Biochemist: The target is a universal stress protein from Comamonadaceae, possibly just one domain of it.

Its sequence is: MYKKILVAVDGSDVSNAALDYAIKLASTVYATLRLVHVLEGPSHLPGDDRRRSLAQTYVDALRQESDRVLFEASVRARRAGVEVECMLAESDTERAGHAIVTQAKLCNADLIVVGTHGRRGLHRVLMGSDAEYVVRHAKPHVMVIRNGALTPSA

The starting design, a 92-residue minibinder, is: MIKVDSPEEAFIEAIIAFLKPDPKELVEILQDPEGIEEAVKKHLAEGVDADGLSPEDLEFLLKAAKQVAKNPNIDKEKLIKLFKDKLKELEQ

Predicted starting complex, target first:
Amino acid sequence: MYKKILVAVDGSDVSNAALDYAIKLASTVYATLRLVHVLEGPSHLPGDDRRRSLAQTYVDALRQESDRVLFEASVRARRAGVEVECMLAESDTERAGHAIVTQAKLCNADLIVVGTHGRRGLHRVLMGSDAEYVVRHAKPHVMVIRNGALTPSA
Amino acid sequence: MIKVDSPEEAFIEAIIAFLKPDPKELVEILQDPEGIEEAVKKHLAEGVDADGLSPEDLEFLLKAAKQVAKNPNIDKEKLIKLFKDKLKELEQ
Repeated sequence: MYKKILVAVDGSDVSNAALDYAIKLASTVYATLRLVHVLEGPSHLPGDDRRRSLAQTYVDALRQESDRVLFEASVRARRAGVEVECMLAESDTERAGHAIVTQAKLCNADLIVVGTHGRRGLHRVLMGSDAEYVVRHAKPHVMVIRNGALTPSA
Repeated sequence: MIKVDSPEEAFIEAIIAFLKPDPKELVEILQDPEGIEEAVKKHLAEGVDADGLSPEDLEFLLKAAKQVAKNPNIDKEKLIKLFKDKLKELEQ
């Protein structure tokens, strides 16, 4: 049924659970995965030469770390025999949820898979603001994955 | 001039170079990931000297602090250790 599944990855446990589920689904229905990592951060550099050099060094270090997150996610999917496309979406003005919806439009994804929260959203809140934005604004189906929160004793 | 291999190290160097913060304030800030962004805001509100920060510098620092606090791939313990090491370099 699904042919192209977009998965948002950020290296967190809940994001990895979302990735694992998406890999299993894609393997079952013979879909390709589009792995998206959103790098939120300043892309506008200061004008001062010294400050600009330091800012560029920080941005480069963040990009390198983001590339590593995407690479590790792609290895997991390819080991399961799933065809994978990777995208690092850099956003200087919009939240990750906005970037995810934009990327889904650009690649014609027919399913978006996201975790409920990133690292900071593990409190008793049901859904992080980025996942909420995706559910509200995405055109394709959205699957929201909860990790660890699905097994409380109650 | 500075060659760093991690976002933690690069962020520390930027904070030191841009803000020149009080060592005690830095340690208190790092104990809470949300505190990093508030510490940057406090330093900016207290005023950097006249040849200090442009609006672009401010935007960069605030967004970088927010990213450091949010990013699960940023090692908070490494950040705290790096700040403590900088405190030793600034010793009296």

Where does it sit on the target?

Structural biologist: Mainly along a target helix carrying Arg51, Leu54, Thr57, Tyr58, Ala61 and Leu62, with further contacts around the target's Glu40 and Asp10. The binder faces this site with helices 1 and 4 and nearby loops. Every structure and outcome here is a computed view of the interface, not a laboratory measurement.

Biochemist: What does the substitution D57S do in binder helix 4?

Structural biologist: Predicted binding is reduced. The binder's Asp57 lies against the target's Arg51 and forms a salt bridge with it. Serine is shorter and uncharged, so losing that pairing is the likely cause, although the variant can't be placed reliably enough to read its contacts.

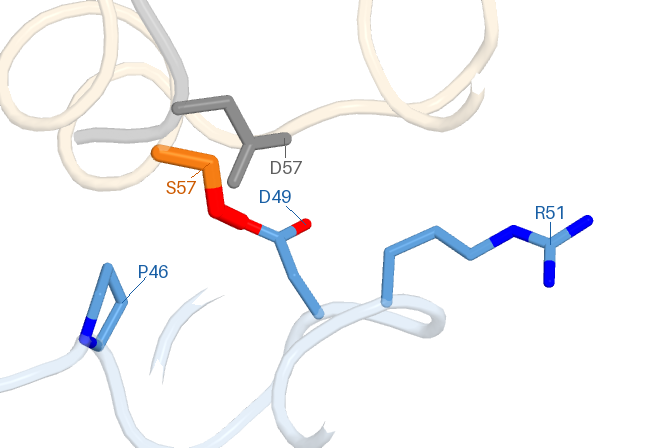
D57S is shown near target Pro46, Asp49 and Arg51, with the old side chain gray, the new one orange and target residues blue. Dashes in these pictures mark polar contacts in a single prediction; the discussion ignores those that don't recur across predictions.

Biochemist: And D57Y, at the same position?

Structural biologist: That also ranks lower than the starting design. A tyrosine ring can stack against arginine, but it can't replace the negative charge facing the target's Arg51. Where the ring would settle is uncertain.

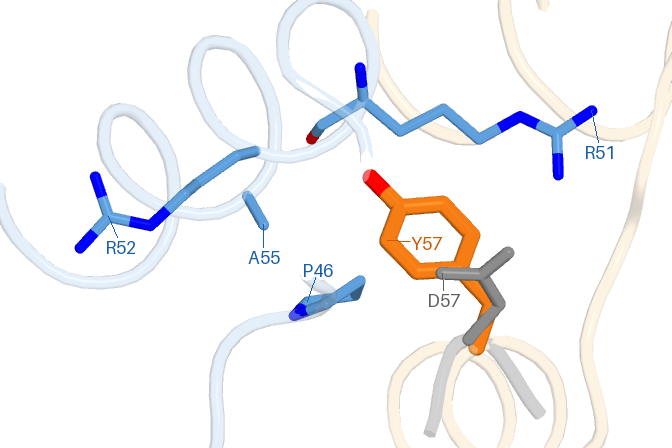
D57Y is shown with target Pro46, Arg51, Arg52 and Ala55.

Biochemist: What about A64M with Q67E, further along helix 4?

Structural biologist: The pair is expected to hurt. The binder's Ala64 rests against the target's Tyr58 and hydrogen-bonds to it through the backbone, while Gln67 grazes target Glu40, Gly41, Tyr58 and Leu62. Methionine may crowd the ring, and glutamate may repel Glu40. With no dependable structure, and both changed together, I can't assign the blame.

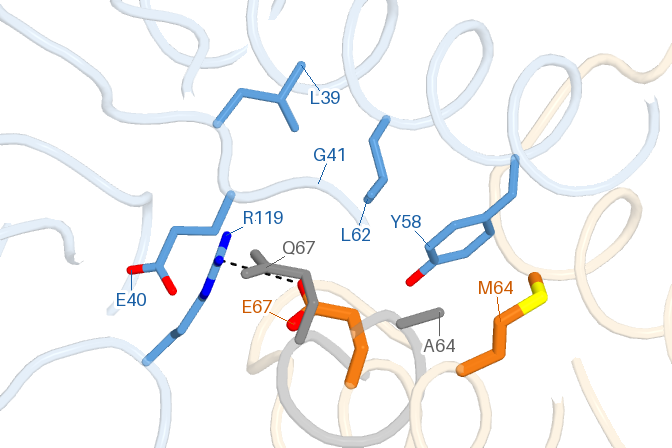
A64M and Q67E appear with target residues including Glu40, Tyr58 and Leu62.

Biochemist: How does the variant with F11Y and A69P fare?

Structural biologist: Computed binding goes down. Phe11, in binder helix 1, presses against the target's Tyr58, where an added hydroxyl could be costly to bury. The binder's Ala69 has no consistent target contact, but proline could distort helix 4. Either might contribute, and the new arrangement is unresolved.

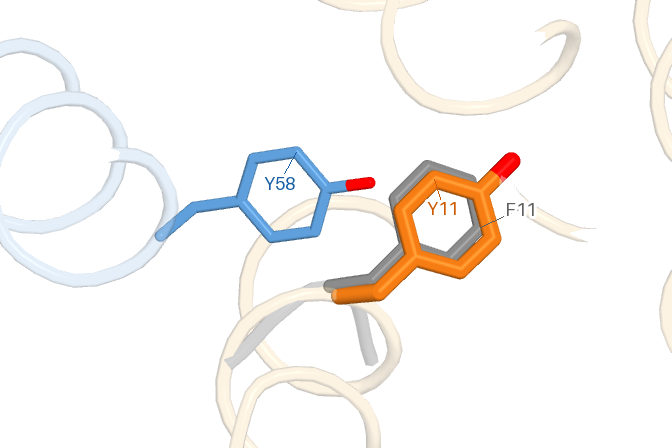
F11Y is shown beside target Tyr58.

Biochemist: What happens with N71D, in the loop after helix 4?

Structural biologist: Predicted binding is essentially unchanged, so the starting design remains the best design so far. The binder's Asn71 only brushes the target's Leu62, which may explain why a similarly sized side chain matters little. The aspartate's own contacts are unclear.

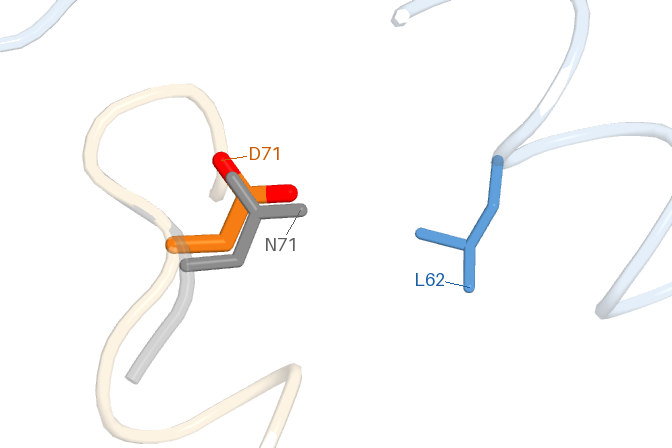
N71D is shown beside target Leu62.

Biochemist: And D57N?

Structural biologist: The modelled interaction gets weaker. Asparagine keeps nearly the shape of aspartate while dropping its charge. Although this variant has no trustworthy placement, the comparison suggests that the charge itself matters opposite the target's Arg51.

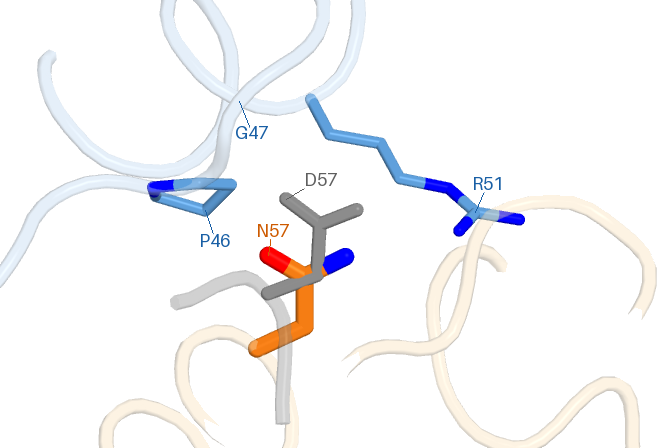
D57N appears with target Pro46, Gly47 and Arg51.

Biochemist: What if F11Y comes with Q67N?

Structural biologist: It ranks lower. The hydroxyl again alters a ring that meets the target's Tyr58, and asparagine shortens the binder's reach toward target Glu40 and Tyr58. The new contacts can't be established. Both losing pairs containing F11Y cast suspicion on it, but neither isolates it.

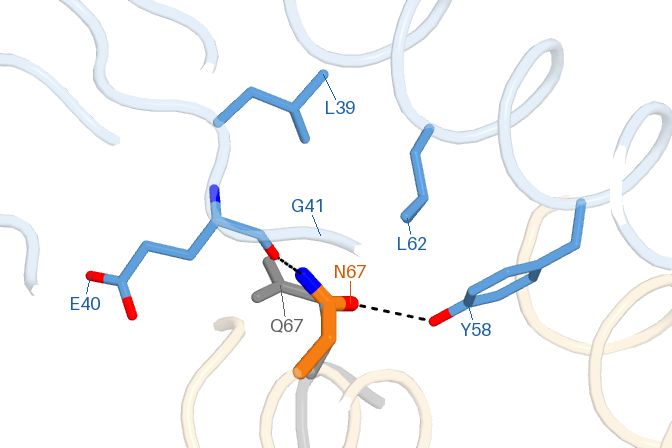
Q67N is shown with target residues including Glu40, Gly41 and Tyr58.

Biochemist: How about F18L in helix 1?

Structural biologist: It is expected to hurt. The binder's Phe18 spreads across the target's Pro46, Arg51 and Leu54. Leucine is still hydrophobic, but it probably covers that patch less well than a broad, flat ring. That is an inference, since its position is poorly defined.

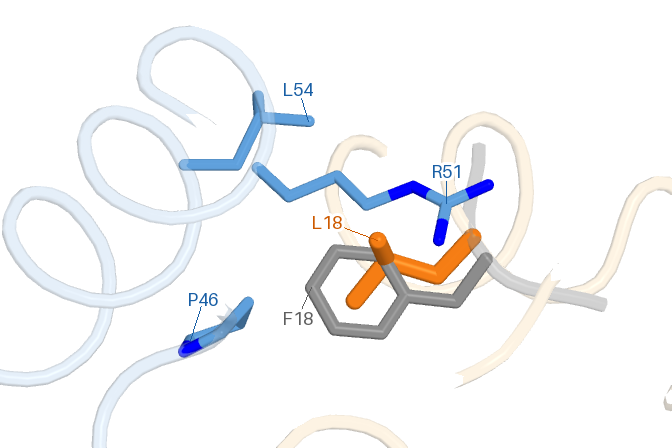
F18L appears with target Pro46, Arg51 and Leu54.

Biochemist: And next door, A17G?

Structural biologist: Predicted binding is greatly improved, making this the best design so far. The binder's Ala17 just skims the target's Leu54, and Gly17 only skims Leu54 and Arg51, so the contacts don't explain the gain. Glycine usually destabilizes a helix, but removing the methyl group might let neighboring side chains settle better against the target.

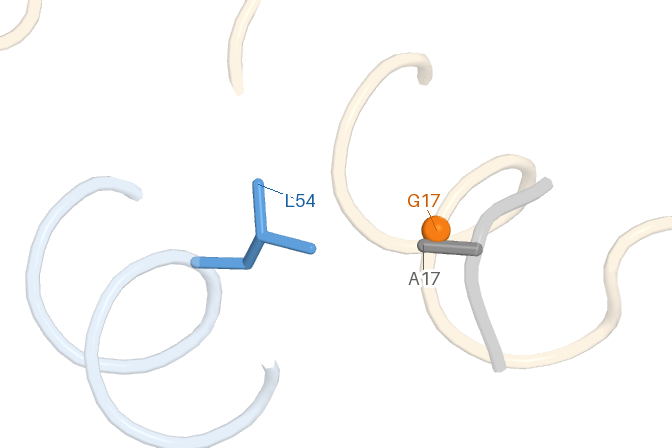
A17G is shown beside target Leu54.

Biochemist: With Gly17 carried forward, what do P7L and K66R do?

Structural biologist: Computed binding goes up, and both are kept. In binder helix 1, Pro7 touches the target's Ala61 and Leu62; Leu7 retains those and reaches Tyr58 and Glu65 too. In helix 4, Lys66 has no lasting target contact, whereas Arg66 forms a salt bridge with the target's Glu40. Elsewhere, binder Phe60 loses contact with target Pro46, and binder Val68 with target Tyr58. Wider hydrophobic coverage, the new charge pair, or both could outweigh those losses.

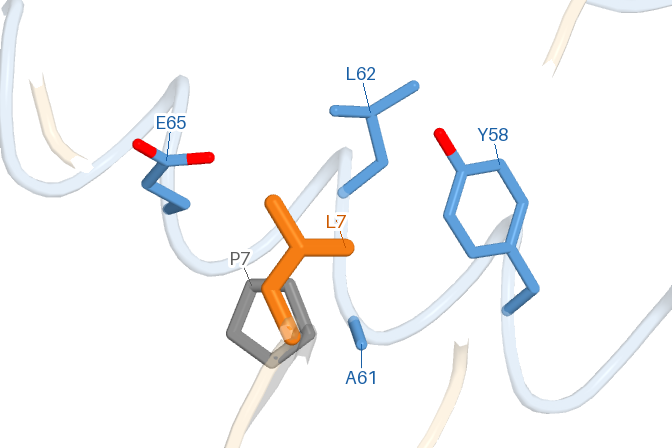
P7L appears with target Tyr58, Ala61, Leu62 and Glu65.

Biochemist: From there, what about L7P with Q67K?

Structural biologist: That ranks far lower. Restoring proline removes the leucine that spans the target helix. In the best design so far, the binder's Gln67 also hydrogen-bonds to the target's Tyr58 and the backbone of its Glu40. An amide can both donate and accept hydrogen bonds, while lysine's side chain only donates. Both substitutions could hurt, but the variant's geometry is too uncertain to say how.

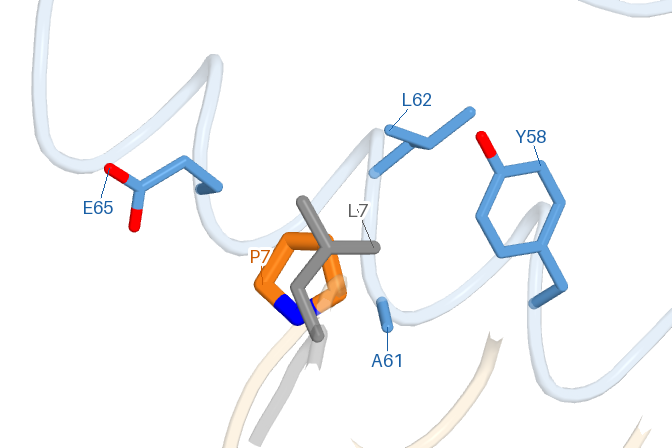
L7P is shown with target Tyr58, Ala61, Leu62 and Glu65.

Biochemist: What is the effect of I80K and F83L in helix 5?

Structural biologist: The modelled interaction gets stronger, and this becomes the best design so far. Neither binder position makes a persistent target contact before or after, so the interface offers no direct explanation. The pair may adjust how the binder's own helices fit together, and I can't credit either alone.

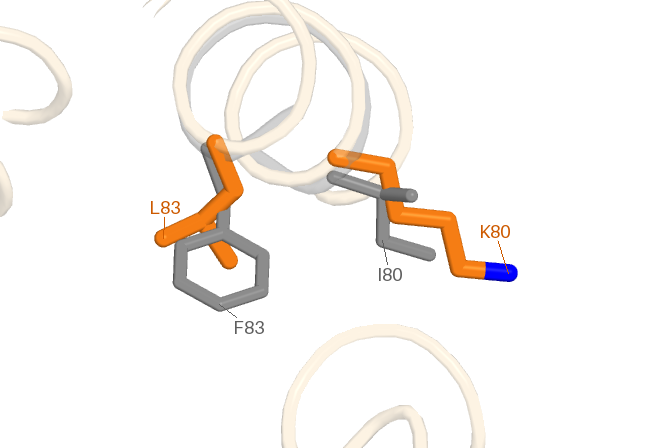
I80K and F83L are shown, with no target residue near enough to draw.

Biochemist: On that background, how does D57T do?

Structural biologist: Predicted binding is sharply reduced. The binder's Asp57 pairs with the target's Arg51, whereas Thr57 leans on target Pro46 instead. Binder Lys63 also loses its hydrogen bond to the backbone of target Gly41. There are gains: binder Phe60 meets target Pro46 and Val59, and binder Lys70 forms a salt bridge with target Glu40. They apparently don't compensate, which fits the result of every other neutral replacement for Asp57.

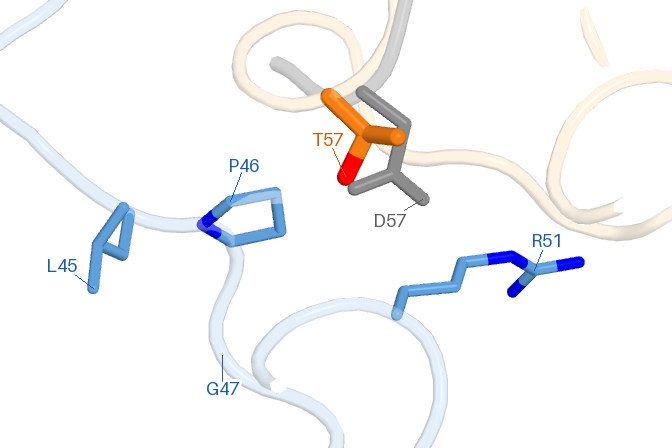
D57T appears with target Leu45, Pro46, Gly47 and Arg51.

Biochemist: And E13R with A14D, in helix 1?

Structural biologist: Computed binding goes down steeply. The binder's Glu13 makes only glancing contact with the target's Leu54, and Ala14 has no stable target partner. No clear bound arrangement emerges for the variant. Aspartate might put a charge in a tight, nonpolar space, or the charge reversal at position 13 might be unfavorable, but both ideas are conjecture.

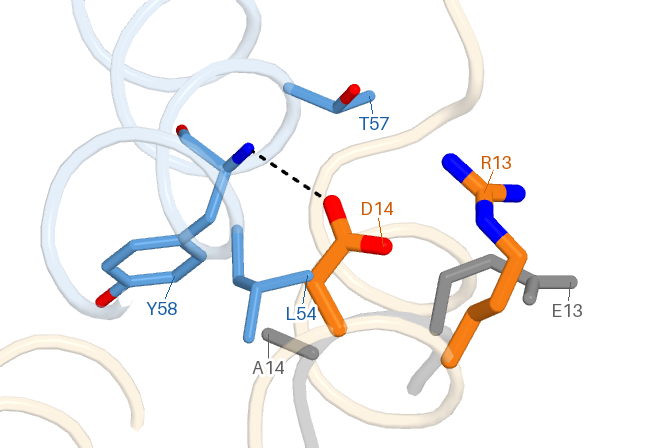
E13R and A14D are shown with target Leu54, Thr57 and Tyr58.

Biochemist: What does L7P do alone?

Structural biologist: It ranks lower, so leucine stays. The binder's Leu7 covers the target's Tyr58, Ala61 and Leu62, while Pro7 misses Tyr58. Binder Val4 also loses contact with target Thr57. This isolates a benefit from leucine, probably its reach to the aromatic ring.

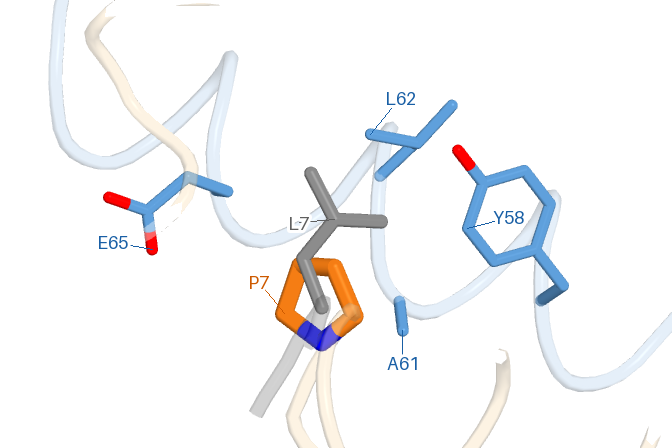
L7P appears beside target Tyr58, Ala61, Leu62 and Glu65.

Biochemist: Which design is best overall?

Structural biologist: The one carrying P7L, A17G, K66R, I80K and F83L. It ranks far above the start, and its interface is predicted with confidence.

Its sequence is: MIKVDSLEEAFIEAIIGFLKPDPKELVEILQDPEGIEEAVKKHLAEGVDADGLSPEDLEFLLKAARQVAKNPNIDKEKLKKLLKDKLKELEQ

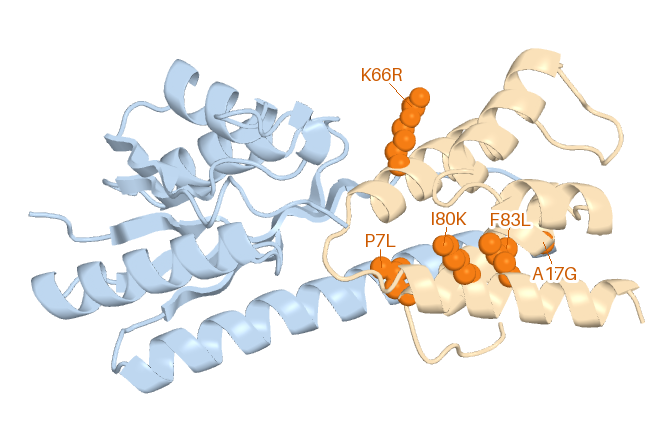
The final complex is shown with the target pale blue, the binder pale orange and the side chains that differ from the start as orange spheres.

Biochemist: So what does this target want from a binder?

Structural biologist: The predictions favor a nonpolar cradle around the target's Tyr58, built from binder Leu7, Ala10, Phe11, Phe60, Ala64 and Val68, with Gln67 supplying hydrogen bonds at its edge. At the target's Arg51, they favor a negative charge from binder Asp57 and an aromatic ring from Phe18, which also covers target Leu54. Binder Pro72 and Asn73 meet the target's Asp10 loop, though no variant probes them.

Glycine is strongly preferred to alanine at binder position 17, and Lys80 with Leu83 is favored as a pair, for reasons the contacts don't reveal. The binder's Arg66 is less certain, since it is never changed alone and its salt bridge is absent from the final interface.

The predictions argue against neutralizing Asp57, shrinking Phe18 to leucine, or returning position 7 to proline. More tentatively, because the evidence comes from paired substitutions, they discourage a hydroxyl on Phe11, bulk at Ala64, replacing Gln67, proline at position 69, and new charges at positions 13 and 14.